The target was a DUF1036 domain-containing protein from Mycobacteriales.

Target sequence: MPWLAFHNNYGLPVSVAVMQVDSDACGGEYGGWATHGWWNLNPGESKTAIWTKYDAAYYYAKASNGAWWGDVNGPRVYVNPYYRFDSCLLIGTSTWDVVKMRRVGVGSFLFNTHTVNLNP

Starting antibody Fv, with heavy and light chains each numbered sequentially: VH: QVQLVQSGAEVKKPGASVKVSCKASGYTFTSHDIHWVRQAPGQGLEWMGRIEPKGGMTKYAPRLQDRVTMTRDTSTSTVYMELSSLRSEDTAVYYCARADHVGVGYWGQGTTVTVSS VL: DVVMTQSPLSLPVTLGQPASISCKSSQSLLLMFDHSILNWFQQRPGQSPRRLIYWASRLVSGVPDRFSGSGSGTDFTLKISRVEAEDVGVYYCMQNLDFPFTFGQGTRLEIK

The predicted pose of the binder on its target:
């Protein structure tokens, strides 16, 4: 089962939020997905964020100049725009910002680190 | 339990400002955002903005952002909404509402603001 | 802005009969793939709005089960299985997914 990591190839600091399946902490009425933010990466920096289940991870990243990394056709997910957060899909829906996340295909049974490069 | 008690009715002239208060009780004040929604006479509901009370951070509806200011006082568990440069179309009932995990679920009693020349 | 369109705007109903209110959004309200961030509010004459339904179909605790919500994405319906005198008022749908949050125009329910 892979680790999901991020590398900042952008010239400004980038903040990353992720979403992953978590039926233990976020089951039932909480929607089955955990949401986490923010990993803050300076230019050239890499960080390992989460250990993921197969086929079930999403991310969003932003920079202070308005640049963002996600998918314009991706699922909409709430993030806390002000603070670090560890939450569930269906928590915070009234007070947080919506972002469009990108799916990460982390593969099957390979025990490796999958690194997403955040490029210009 | 959760209660939001708003300040009393106001009558204002065009060009003035109004500041409406919303005192919260029955929960941890800094744990939940407060939203403001208004309703002109015989009209529907319009979302005005929200304030995050721990840090005081705000987000305003674009139509109002140049005229609305939301603040809070954590020592009195009170949120304030101030609307400046009042016009007759700002005549409305102004509601504060507390967020919960699914939306805005607890509403104040409303404050009538009348703007007349 | 996401435009929320309700129909009908006026709904006279005979006591004890069902009522149905439609709400359509100009954009999808899906969070992820399966939760629509659509609320229904009731406003009785002279009162503050009261939330009836959240996530399109989930009934708020204490709301009578004659109320139900359905729909997904852009098309939503509020139903009252048997209208009672206390149900008189204006009903609003609201989306709180995309900034700025927006309401439908309202549907006035009256007993005829």

All structures and binding outcomes here were predicted by computer, not measured.

The first variant, with the starting design as the template, had tyrosine in place of both light Leu30 and light Phe101. Predicted binding was essentially unchanged. Light position 30 still hydrogen-bonded to target Arg76 through its backbone, which needs no particular side chain. Light Phe101 had rested against target Ser94, whereas tyrosine only brushed Thr93, Ser94 and Trp96, and heavy Arg50 gained a hydrogen bond to the target Trp96 backbone. Neither change was kept.

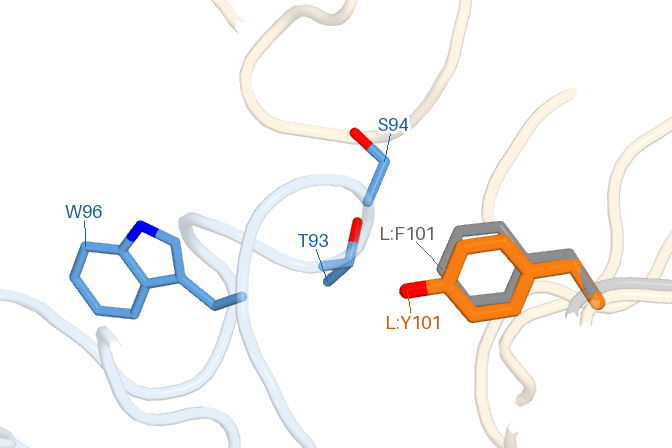
Tyrosine (orange) in place of light Phe101 (gray), with target Thr93, Ser94 and Trp96 in blue. Only one of the repeated predictions is pictured each time, with dashes for its possible hydrogen bonds; a bond that most other predictions lack is treated as absent in the text.

With tyrosine in place of light Ser28 and glycine in place of light Phe33, the antibody was predicted to bind worse. The serine had hydrogen-bonded to target Arg76, and the phenylalanine had lain against target Tyr58 and Pro75. The variant could not be placed reliably on the target, and either change could have been responsible.

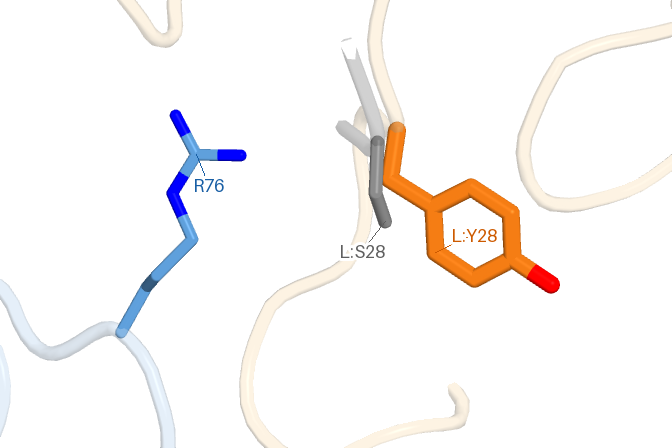
Tyrosine in place of light Ser28, with target Arg76.

Lysine in place of light Arg58 left predicted binding about the same and was not adopted. The arginine had only grazed target Glu29, and the lysine made no lasting contact, so there was probably little to lose.

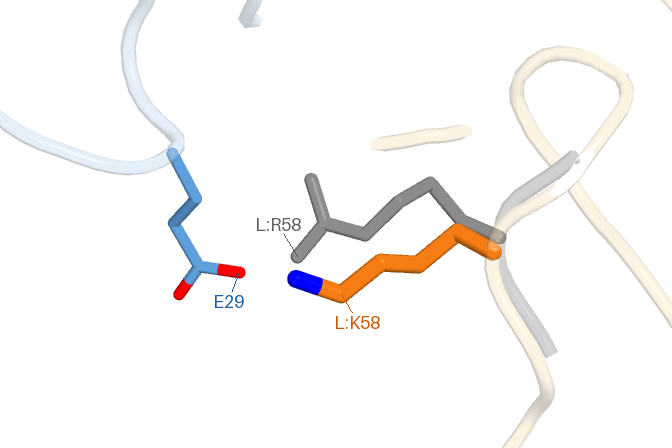
Lysine in place of light Arg58, with target Glu29.

Valine in place of heavy Lys59, together with proline in place of heavy Asp100, greatly reduced predicted binding. The lysine had formed a salt bridge with target Asp97, and the aspartate's backbone had hydrogen-bonded to target Ser94. No dependable pose emerged. Valine removes the charge and proline constrains the backbone, so both were plausible causes.

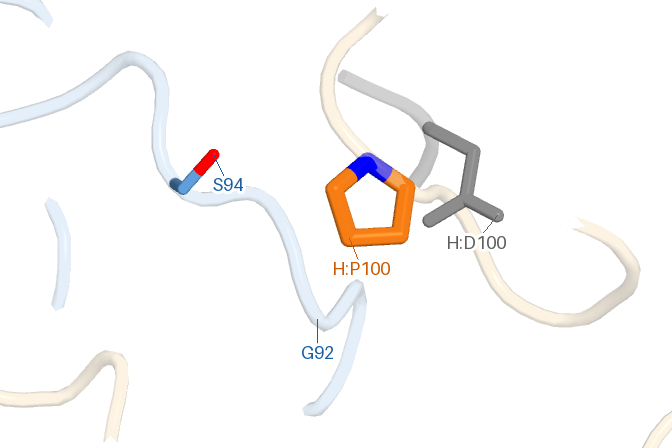
Proline in place of heavy Asp100, with target Gly92 and Ser94.

A variant with glutamine in place of heavy Gly103 was predicted to bind worse. This CDR-H3 glycine had made a backbone hydrogen bond to target Ser94. The variant's placement was uncertain, but a side chain may have crowded that close approach or altered the loop's shape.

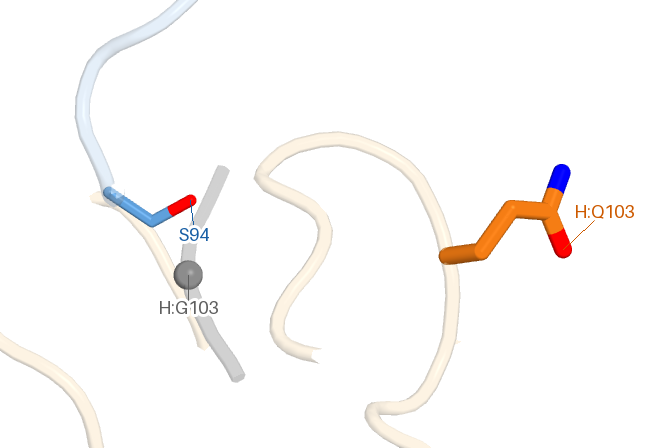
Glutamine in place of heavy Gly103, laid onto the template's pose, with target Ser94.

Aspartate in place of light Phe33 reduced predicted binding. The aromatic ring had sat against target Tyr58 and Pro75, and without it the model found no convincing arrangement. A short, charged side chain was probably a poor match for that largely nonpolar surface.

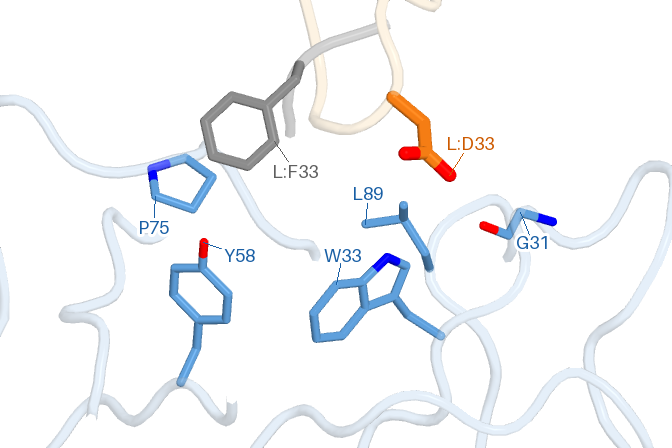
Aspartate in place of light Phe33, with target Gly31, Trp33, Tyr58, Pro75 and Leu89.

Leucine in place of heavy His101 was paired with methionine in place of light His35, and predicted binding was reduced. The heavy histidine had skimmed the target loop from Leu90 to Thr93, while the light one had pressed against target Leu90. The new contacts could not be modelled with confidence, leaving it unclear which change mattered or why.

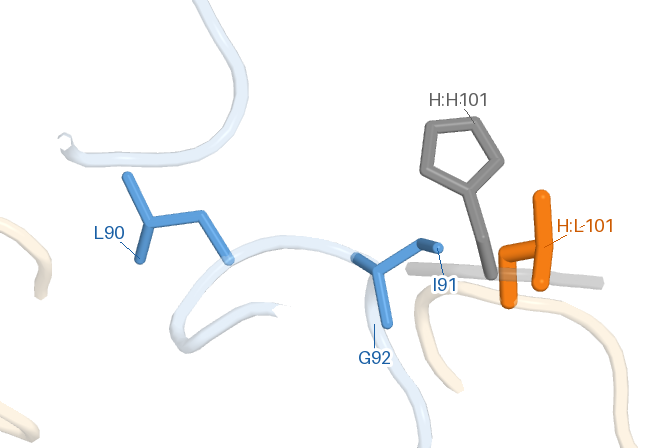
Leucine in place of heavy His101, with target Leu90, Ile91 and Gly92.

Valine in place of heavy Ala99 made no appreciable difference to predicted binding. It fitted against target Ser94 and Thr95, which alanine had scarcely reached, but closer contact with these polar residues apparently added little. The template kept its alanine.

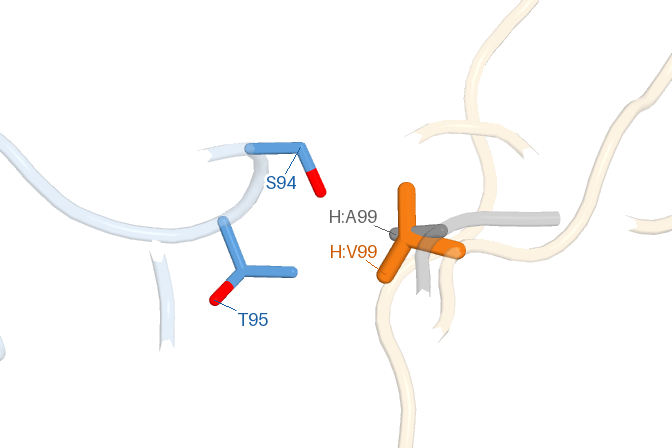
Valine in place of heavy Ala99, with target Ser94 and Thr95.

With aspartate in place of heavy Glu52, predicted binding was about level with the template's. Glutamate had lain along target Tyr82 and Tyr83 and hydrogen-bonded to the latter, while the shorter aspartate only just reached Tyr83. Those contacts therefore seemed dispensable. The starting design remained the template.

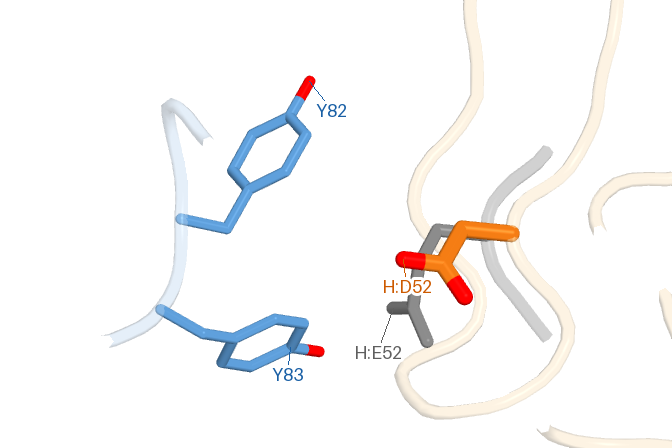
Aspartate in place of heavy Glu52, with target Tyr82 and Tyr83.

Tyrosine in place of heavy Lys59 gave a variant predicted to bind far worse. Tyrosine cannot replace the salt bridge to target Asp97, and no reliable pose was found. Both variants lacking this lysine fared very poorly, suggesting that its positive charge mattered, although the ring's bulk may also have contributed here.

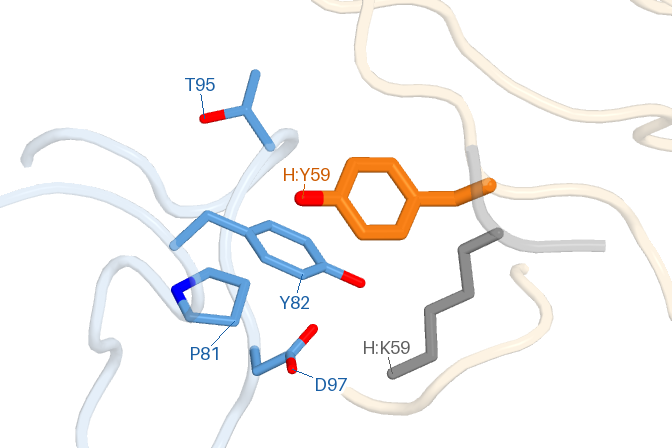
Tyrosine in place of heavy Lys59, with target Pro81, Tyr82, Thr95 and Asp97.

Glycine in place of light Met32 improved predicted binding. Methionine had contacted target Met19, Trp33, Pro75, Val77 and Leu89, whereas glycine kept only the backbone-to-backbone hydrogen bond with target Arg76. However, light Phe33 now reached target Met19 and Trp33, and light Leu31 reached target Leu90. Removing the side chain probably let CDR-L1 settle its neighbouring residues more fully into the hydrophobic patch. Hydrogen bonds from heavy Glu52 to target Tyr83 and from light Asn96 to target Tyr78 were lost. This variant became the template.

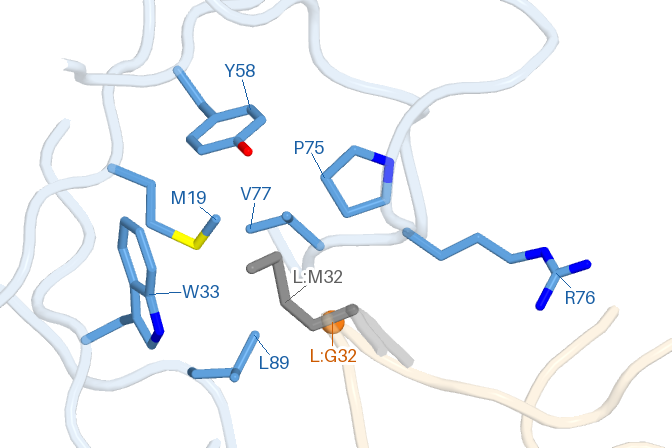
Glycine in place of light Met32, with target Met19, Trp33, Tyr58, Pro75, Arg76, Val77 and Leu89.

With methionine in place of light Phe33, predicted binding was reduced. Methionine retained contact with target Trp33, Tyr58 and Pro75 but lost Met19. Heavy-chain contacts also shifted, including the loss of a hydrogen bond from heavy His35 to the target Ser94 backbone. A broad, rigid ring appeared to suit the patch better than a flexible nonpolar chain.

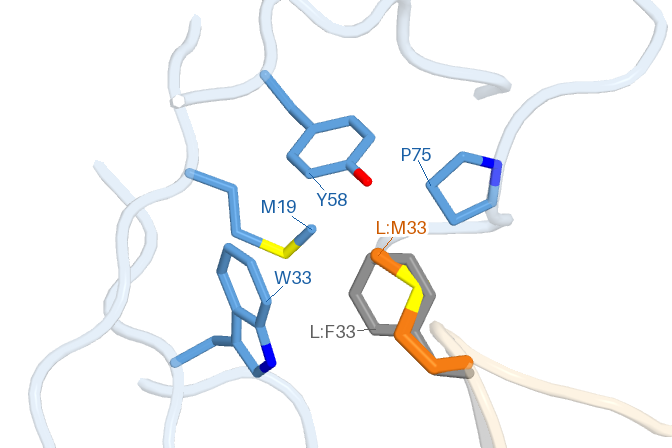
Methionine in place of light Phe33, with target Met19, Trp33, Tyr58 and Pro75.

A variant carrying arginine in place of heavy Lys54 and valine in place of light Leu30 was predicted to bind better. The lysine had lacked a stable partner, whereas arginine lay against target Tyr83, a pairing that suits its flat guanidinium group. Valine preserved the backbone hydrogen bond to target Arg76, though light Leu31 lost its contact with that residue. Neither change was tested alone, so the gain could not be assigned. Both entered the template.

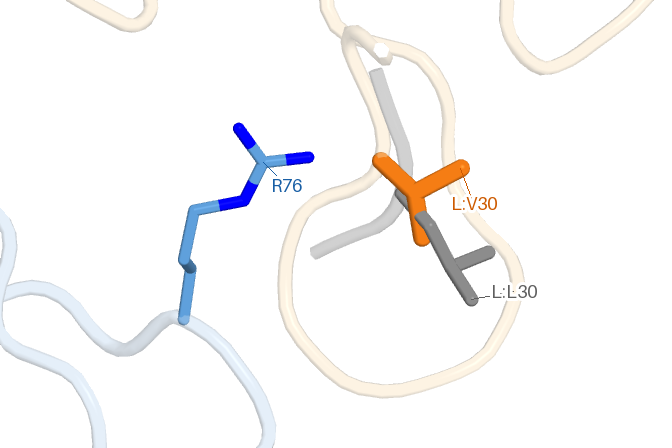
Valine in place of light Leu30, with target Arg76.

Isoleucine in place of heavy Ala99 reduced predicted binding. Alanine had been in faint contact with target Ser94 and Thr95, but isoleucine made no consistent contact. Heavy His101 now met target Tyr78, while heavy Arg54, light Leu31 and light Leu97 parted from target Tyr83, Val77 and Val98, respectively. Since valine had been tolerated in an earlier template, isoleucine may have been just large enough to shift the antibody.

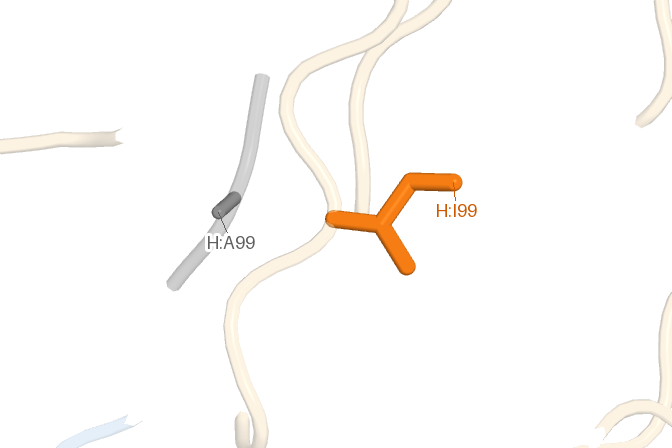
Isoleucine in place of heavy Ala99, with the template laid onto the variant's pose and no target residue close enough to draw.

With arginine in place of light Trp55, predicted binding was improved. Tryptophan had leaned on target Leu90. Arginine kept that contact and added a salt bridge to target Glu29 and a hydrogen bond to its backbone, while light Tyr54 also gained a hydrogen bond to Glu29. A long side chain with a charged tip apparently served both the nonpolar and the acidic neighbour. The change was kept.

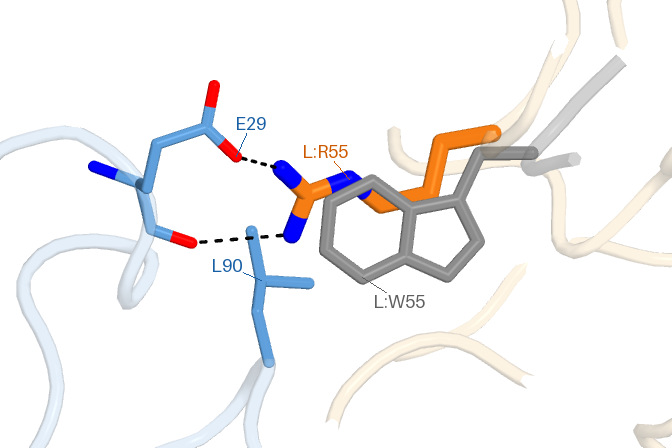
Arginine in place of light Trp55, with target Glu29 and Leu90.

That variant was the best overall, with a confidently modelled interface, and was predicted to bind far better than the start. It carried arginine in place of heavy Lys54, valine in place of light Leu30, glycine in place of light Met32 and arginine in place of light Trp55.

Final sequence: VH: QVQLVQSGAEVKKPGASVKVSCKASGYTFTSHDIHWVRQAPGQGLEWMGRIEPRGGMTKYAPRLQDRVTMTRDTSTSTVYMELSSLRSEDTAVYYCARADHVGVGYWGQGTTVTVSS VL: DVVMTQSPLSLPVTLGQPASISCKSSQSLVLGFDHSILNWFQQRPGQSPRRLIYRASRLVSGVPDRFSGSGSGTDFTLKISRVEAEDVGVYYCMQNLDFPFTFGQGTRLEIK

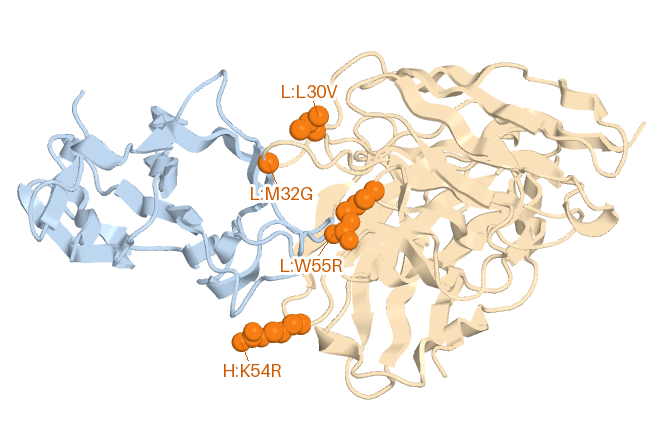
The whole final complex, with the target pale blue, the antibody pale orange and the side chains that differ from the start as orange spheres.

The predictions favored a light chain that covered the target's hydrophobic patch of Met19, Trp33, Tyr58 and Pro75 with an aromatic ring, supplied by light Phe33 with glycine beside it at light position 32. Nonpolar light Leu31 and Leu97 covered the surface around target Tyr78. Target Arg76 was held by light Ser28, the CDR-L1 backbone and acidic light Asp98, although the two leucines and this aspartate were never varied.

They also favored positive charges opposite the target's acidic residues: heavy Lys59 at target Asp97, and light Arg55 at target Glu29, where light Arg58 also formed a salt bridge in the final complex. Support for heavy Arg54 and light Val30 was less clear, since they came together and the arginine's contact with target Tyr83 did not persist.

Near target Ser94 and Thr95, the predictions favored small residues, namely glycine at heavy position 103 and alanine or valine at heavy position 99. They weighed against adding more bulk there, removing the charge of heavy Lys59, or giving up the ring of light Phe33.